# A minibinder for a helical face of GTP cyclohydrolase 1

The surface this binder covers on GTP cyclohydrolase 1, from the fungal group Leotiomyceta, is largely hydrophobic. It runs along a helix, across neighboring strands and out to a loop bearing histidines and a glutamate. The 79-residue binder meets it with its second and third helices and the loop between them.

Target sequence: MLQCLGEDPTREGLVATPERFASAMLYLTEGYSQDPLDVVESAIFRENSQLVLVKDIEICSLCEHHMLPFIGKIHIGYVPNGQVLGLSKLARIASIFSRRLQIQERLTENVALAIESILKPQGVGVIIEATHMCMIMRGVKKSNAVATTKWMTGVLQEDTAAKKEFYSLLNR

Starting binder: GRMEELMAEAEALLAMAAGMDDSEEMRDIRFQLAYMGFILEALYQYRDDEEARQRIEIFMDNMERKMEEFRRILEERAQ

The two are predicted to dock like this:
């Protein structure tokens, strides 16, 4: 839980632990009050570019079924159609949607569709790899199990060559 | 208010579940009810905080749906 807030979990003196827990729950739901377009609008540029990929963006979210966290990485790519977004803003979009009560599949879709709406690219590809505390708490013997979800649009869904390039860069 | 009512409901449902079988389903329900009570207790200090209101309402809406589902399950098992 505290790692999701960017705090050091080994920090001695987490005084008033219920207060820090409450702060964590409120932090992980702050995305409901944020609009991705408002956050990124000033960082949209007119550029020609081939595939853009930012991988290994850290995420933390709350599973809506148990209100326990899932923690992992999101990989975001798109093929521009005359507009590109500042690279740090891709991570910002991911944080907005991850700071809500979520399911991993919906989070993957939310980010992909937001990028599609904002940039109107030729295609979007989003992949999430995450570990879920609810699986650990329910006695699943593979505590290091990783759930993977994806959402692909446009050329990254329909063009075999573009899709292959996306996965090739992701796996490097 | 609503938070106190949900805290009381979670406690009542947990008490009802405590007397039931030790199946995996019942252990999961007891855990979730206990955890909801813990979340509500922690958030209670923000009950009058205007900036936290929307998020607290979202948690309560989610918990209310889950507790209603658990009440149905527990009442059916108690028959």
């Amino acid at each position: 839980m505290l790692q999701c807030l960017g705090e050091d979990p080994t920090r001695e003196g987490l005084v008033a632990t219920p207060e820090r827990f409450a702060s964590a729950m409120l932090y992980l739901t702050e995305g409901y009050s944020q609009d991705p377009l408002d956050v990124v609008e000033s960082a949209i540029f007119r550029e020609n570019s081939q595939l853009v990929l930012v991988k290994d963006i850290e995420i933390c979210s709350l599973c809506e079924h148990h209100m326990l966290p899932f923690i992992g990485k999101i990989h975001i790519g798109y093929v521009p159609n005359g507009q590109v977004l500042g690279l740090s803003k891709l991570a910002r979009i991911a944080s907005i949607f991850s700071r809500r009560l979520q399911i991993q599949e919906r989070l993957t879709e939310n980010v992909a569709l937001a990028i599609e709406s904002i940039l109107k690219p030729q295609g979007v590809g989003v992949i999430i790899e995450a570990t879920h505390m609810c699986m650990i708490m329910r006695g699943v013997k593979k505590s290091n199990a990783v759930a993977t979800t994806k959402w692909m649009t446009g050329v990254l869904q329909e063009d075999t060559a573009a899709k292959k390039e996306f996965y090739s860069l992701l796996n490097r | 208010g609503r938070m106190e009512e949900l805290m009381a409901e979670a406690e009542a449902l947990l008490a009802m579940a405590a007397g039931m079988d030790d199946s995996e389903e019942m252990r999961d329900i007891r855990f979730q009810l206990a955890y909801m009570g813990f979340i509500l207790e922690a958030l209670y200090q923000y009950r009058d905080d205007e900036e936290a209101r929307q998020r607290i309402e979202i948690f309560m809406d989610n918990m209310e749906r889950k507790m209603e589902e658990f009440r149905r399950i527990l009442e059916e098992r108690a028959q």

All structures and outcomes here are computational predictions, so every effect on binding is computed, not measured by experiment. Each variant is made from, and compared with, the best design so far, called the incumbent.

## D to N at position 28, A to G at position 52

Problem: What happens when the starting design takes D to N at position 28 and A to G at position 52?

Solution: The calculation strongly disfavors the pair. In the incumbent, D28 on helix 2 hydrogen-bonds to target H66, and A52 on helix 3 rests against target L26. The variant cannot be placed reliably on the target. Losing a charge could weaken the first contact, while glycine removes a methyl group and can loosen a helix. Either mutation could be responsible.

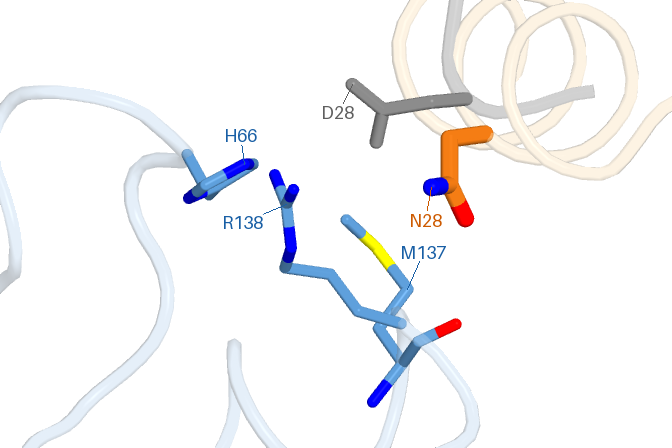
D to N at position 28 near target H66, M137 and R138, with the old side chain gray, the new one orange and target residues blue. Dashes in these pictures mark polar contacts in a single prediction; the text follows the consensus of the predictions, so the two can differ.

## I to A at position 39

Problem: How does the design respond to I to A at position 39?

Solution: This variant is strongly disfavored. Binder I39, on helix 2, nestles among target F21, M25 and M67. With alanine, no dependable binding arrangement emerges. A methyl group probably leaves a gap where isoleucine fills the hydrophobic center of the site.

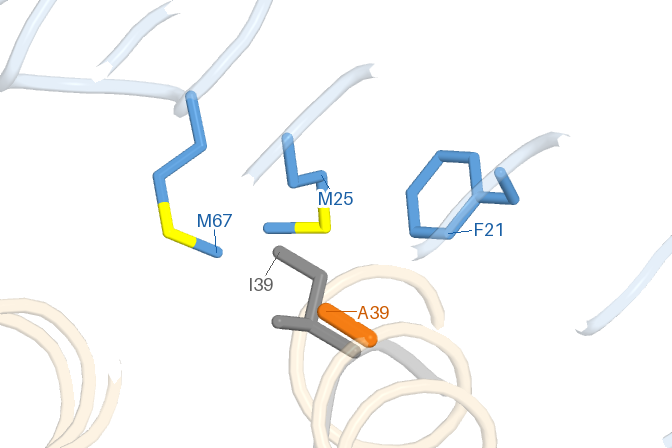
I to A at position 39, with target F21, M25 and M67.

## Y to F at position 46, R to F at position 55, N to Q at position 62

Problem: What follows from combining Y to F at position 46, R to F at position 55 and N to Q at position 62?

Solution: The combination falls far behind in the calculation. The binder's loop residue Y46 lies against target A22 and L26. On helix 3, R55 and N62 hydrogen-bond to the backbone of target L26 and E64, respectively. Phenylalanine cannot replace arginine's bond, and glutamine holds its amide farther out. These are plausible costs, but the variant's placement is uncertain and the mutations cannot be judged separately.

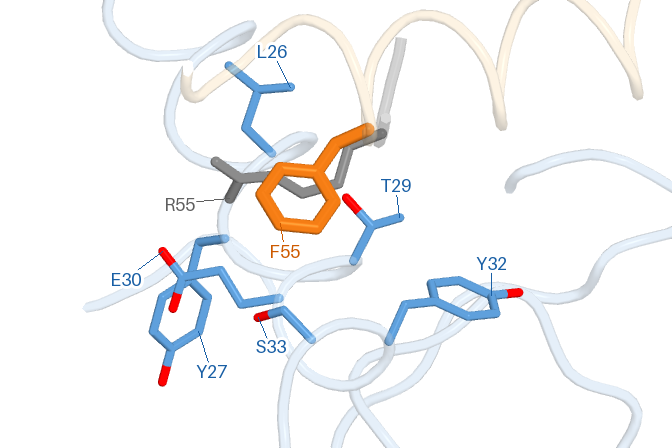
R to F at position 55, with target L26, T29, E30 and Y32.

## F to N at position 38, K to R at position 66

Problem: How do F to N at position 38 and K to R at position 66 fare together?

Solution: They are disfavored. Binder F38, on helix 2, leans on target F21, whereas N38 touches target M1 instead. Binder I39 also loses target M25, and binder A42 shifts from target F21 to P18. On helix 3, K66 only grazes target H65, while R66 hydrogen-bonds to its backbone. The lost hydrophobic contacts may outweigh that new bond.

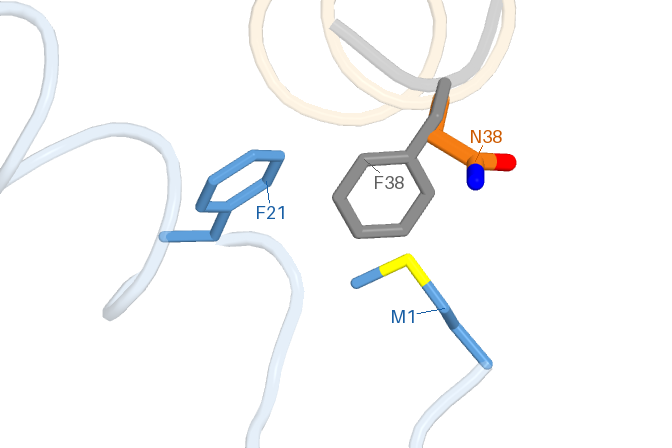
F to N at position 38, with target M1 and F21.

## L to W at position 43

Problem: What does L to W at position 43 do?

Solution: The calculation strongly disfavors it. Binder L43, late in helix 2, fits against target A22 and L26. Tryptophan is also hydrophobic, yet the variant yields no trustworthy complex. Its broad, rigid rings probably need more room than this patch offers.

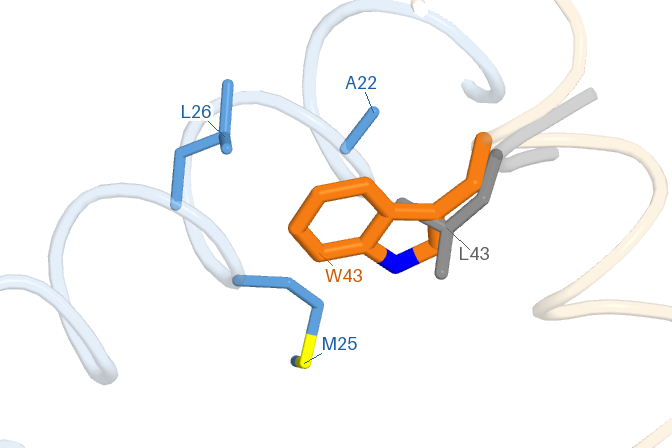
L to W at position 43, with target A22, M25 and L26.

## Q to L at position 54

Problem: Where does Q to L at position 54 leave the design?

Solution: It is favored and becomes the incumbent. Binder Q54, on helix 3, only brushes target Y32 and S33, and L54 makes no lasting contact with the target. Elsewhere, binder M36 now meets target M67. The local contacts do not explain the gain. Leucine suits helices well, so an indirect effect on the binder's shape is possible.

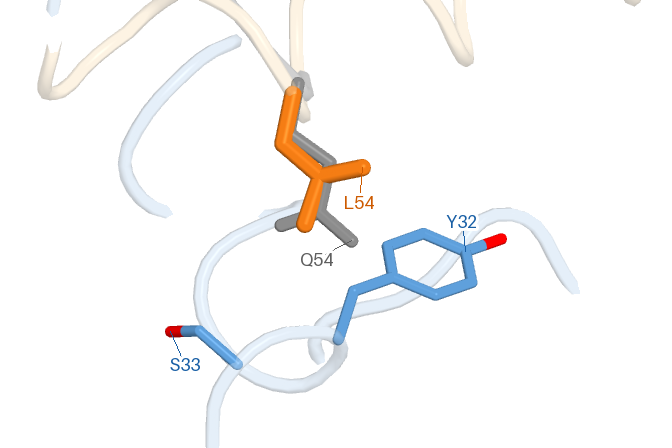
Q to L at position 54, with target Y32 and S33.

## L to K at position 43

Problem: With L54 in place, what comes of L to K at position 43?

Solution: Lysine is strongly disfavored. Leucine's contacts with target A22 and L26 give way to an unreliable model of the complex. These nonpolar residues offer nothing to balance a charge. Taken with the tryptophan variant, this suggests that the position needs both hydrophobicity and moderate size.

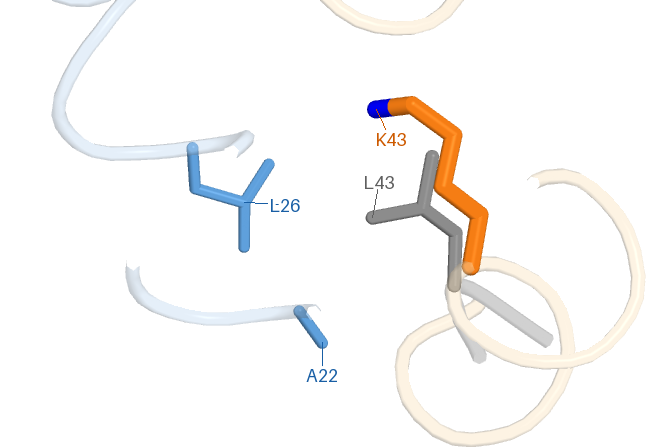
L to K at position 43, laid onto the earlier design's pose, with target A22 and L26.

## Y to F at position 35

Problem: What is the effect of Y to F at position 35?

Solution: The calculation comes down heavily against it. Binder Y35, on helix 2, sets its ring among target F21, M67 and L68 and hydrogen-bonds to the backbone of that M67. Phenylalanine lacks only the hydroxyl, yet the variant has no well-defined position on the target. The hydrogen bond probably anchors the ring within its hydrophobic surroundings.

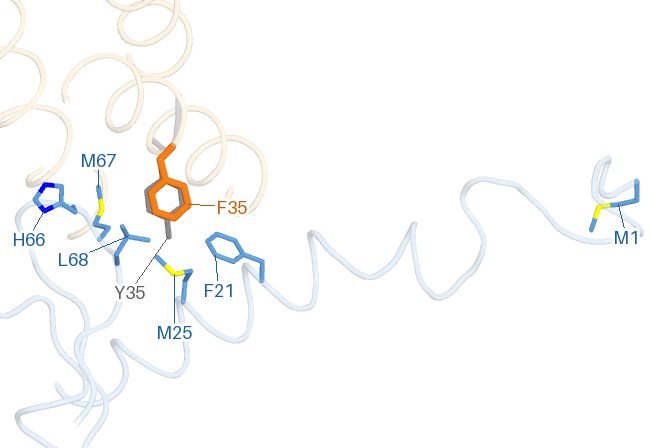
Y to F at position 35, with target F21, M67 and L68.

## A to I at position 52

Problem: How is A to I at position 52 received?

Solution: It is strongly disfavored. Binder A52 sits against target L26, and with isoleucine the model no longer settles convincingly on the target. The branched side chain may crowd a close approach, and it suits a helix less well. Alanine may offer a balance that neither isoleucine nor glycine does, though glycine is never tested alone.

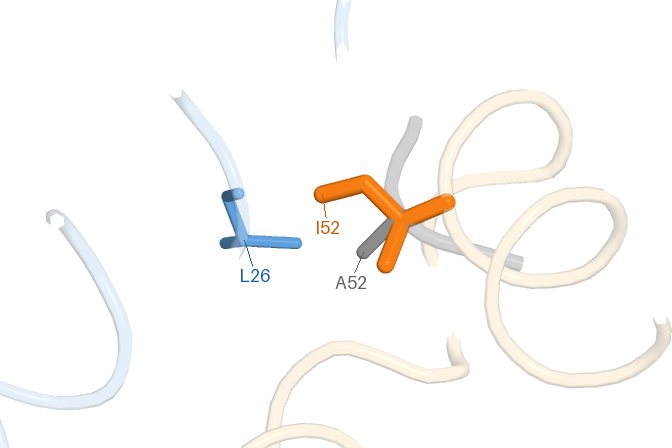
A to I at position 52, with target L26.

## Y to L at position 35, A to W at position 42, I to L at position 56

Problem: What results from Y to L at position 35, A to W at position 42 and I to L at position 56?

Solution: The calculation strongly disfavors the trio. Leucine cannot make binder Y35's hydrogen bond to target M67. Tryptophan adds great bulk where binder A42, on helix 2, adjoins target F21. Binder I56, on helix 3, only skims target L26. No reliable complex shows the new contacts. The missing hydroxyl could suffice, as the phenylalanine variant suggests, but the other mutations may contribute.

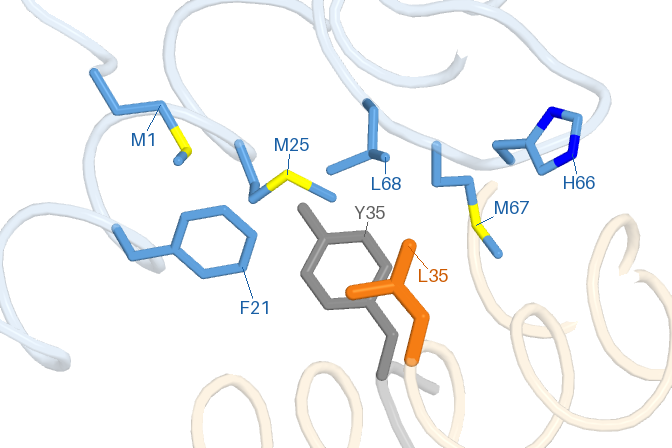
Y to L at position 35, with target F21, M67 and L68.

## Y to M at position 46

Problem: How does Y to M at position 46 compare with the incumbent?

Solution: Methionine is disfavored. Binder Y46 spans target A22 and L26, while M46 keeps only the leucine contact. Binder A42 picks up target P18, evidently without making up the difference. A broad ring seems to cover this stretch of target helix better than a slender chain.

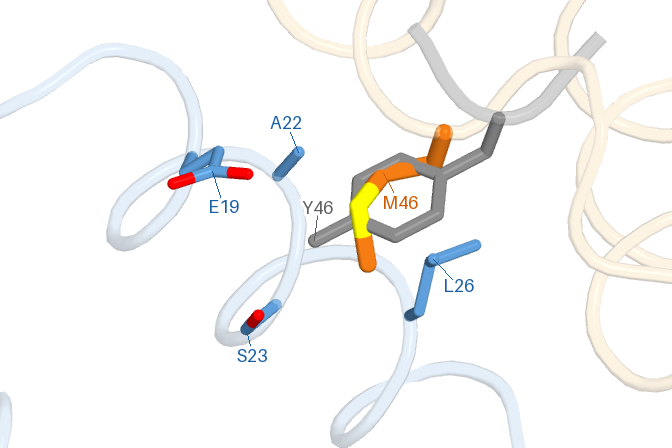
Y to M at position 46, with target A22 and L26.

## A to D at position 42

Problem: What does the calculation make of A to D at position 42?

Solution: It strongly disfavors the mutation. Binder A42 lies against target F21, and with aspartate the binding geometry becomes uncertain. A carboxylate is costly to bury beside a nonpolar ring, and the acidic target E19 is nearby. Size may matter too, which would fit the earlier variant carrying tryptophan here.

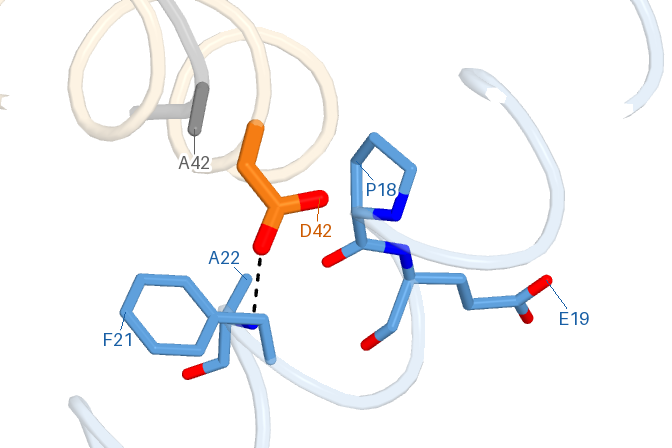
A to D at position 42, with target P18, E19, F21 and A22.

## I to A at position 58, K to R at position 66

Problem: What happens with I to A at position 58 alongside K to R at position 66?

Solution: The pair is favored, giving a new incumbent. On helix 3, A58 keeps isoleucine's contact with target Y32. Binder K66, which in the outgoing incumbent hydrogen-bonds to the backbone of target H65, becomes an arginine resting against that histidine. Binder D28 and Y35 gain close contact with target H66, and binder F59 reaches target L101. A smaller residue 58 may let the helices settle closer, but neither mutation is isolated. R66 has now appeared in both a favored and a disfavored variant.

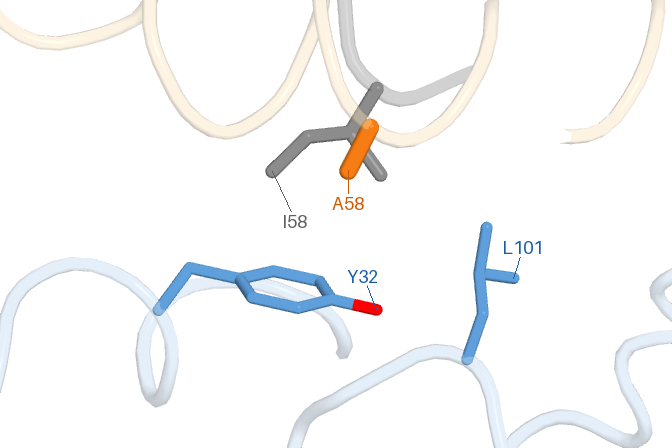
I to A at position 58, with target Y32 and L101.

## A to P at position 42, M to H at position 63, R to I at position 65

Problem: How does the design take A to P at position 42, M to H at position 63 and R to I at position 65?

Solution: This set is strongly disfavored. In the incumbent, A42 meets target F21, while on helix 3, M63 meets target M67 and R65 hardly reaches target E64. The variant gives no credible placement. Proline may distort helix 2, and histidine brings polarity to a hydrophobic contact, but the blame cannot be apportioned.

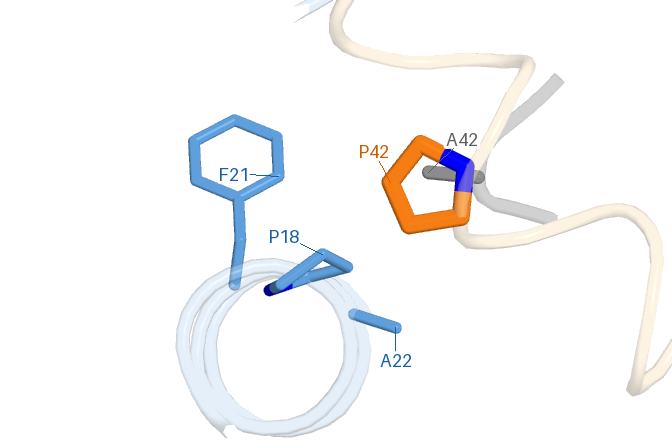
A to P at position 42, with target P18, F21 and A22.

## Q to R at position 32, F to Y at position 38, Q to P at position 45

Problem: What is the outcome of Q to R at position 32, F to Y at position 38 and Q to P at position 45?

Solution: The calculation favors them, and all are carried forward. On helix 2, R32 keeps glutamine's contact with target H66, reaches target H65 and hydrogen-bonds to its backbone. Binder Y38 preserves the ring contact with target F21. Loop position 45 has no persistent target contact before or after. Binder R66 leaves target H65 for a salt bridge with target E64. The arginines seem well matched to this polar loop, though credit belongs to the set.

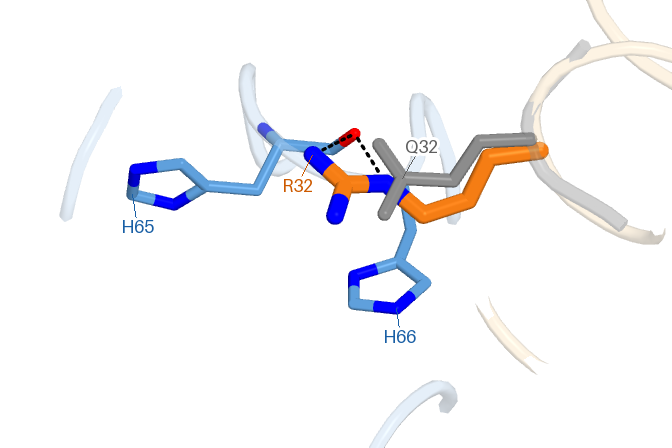
Q to R at position 32, with target H65 and H66.

## What this target wants from a binder

The best design carries R32, Y38, P45, L54, A58 and R66. The calculation favors it strongly over the start and models its interface with confidence.

Final binder: GRMEELMAEAEALLAMAAGMDDSEEMRDIRFRLAYMGYILEALYPYRDDEEARLRIEAFMDNMERRMEEFRRILEERAQ

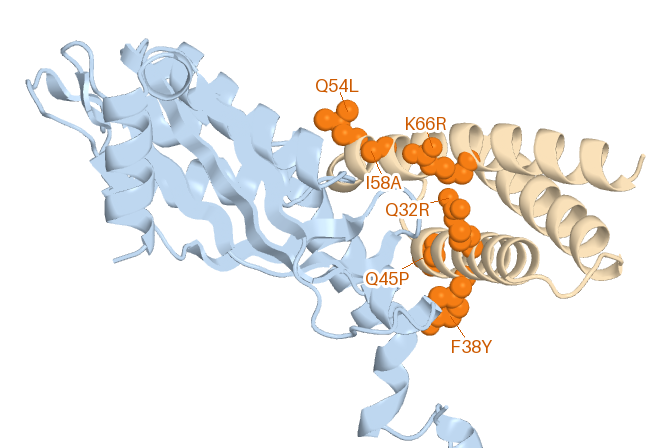
The whole final complex, with the target pale blue, the binder pale orange and side chains that differ from the start as orange spheres.

The predictions favor a closely fitted hydrophobic center. Binder I39 supplies bulk against target F21, M25 and M67, and binder Y35 adds a ring whose hydroxyl bonds to the target backbone. Along the target helix, they favor a medium nonpolar side chain at binder position 43, alanine at 42 and 52, and aromatic rings at 46 and probably 38. Binder F31 and F59 extend the modelled hydrophobic surface, though neither is varied.

At the rim, the favored design uses polar side chains: binder D28, R32, N62 and R66 engage the target loop from E64 to H66, and binder R55 bonds to the backbone of target L26. Evidence for these comes only from combined mutations and modelled contacts.

The predictions argue against shrinking binder position 39, removing the hydroxyl at 35, adding bulk at 43 or 52, and placing aspartate at 42 or lysine at 43.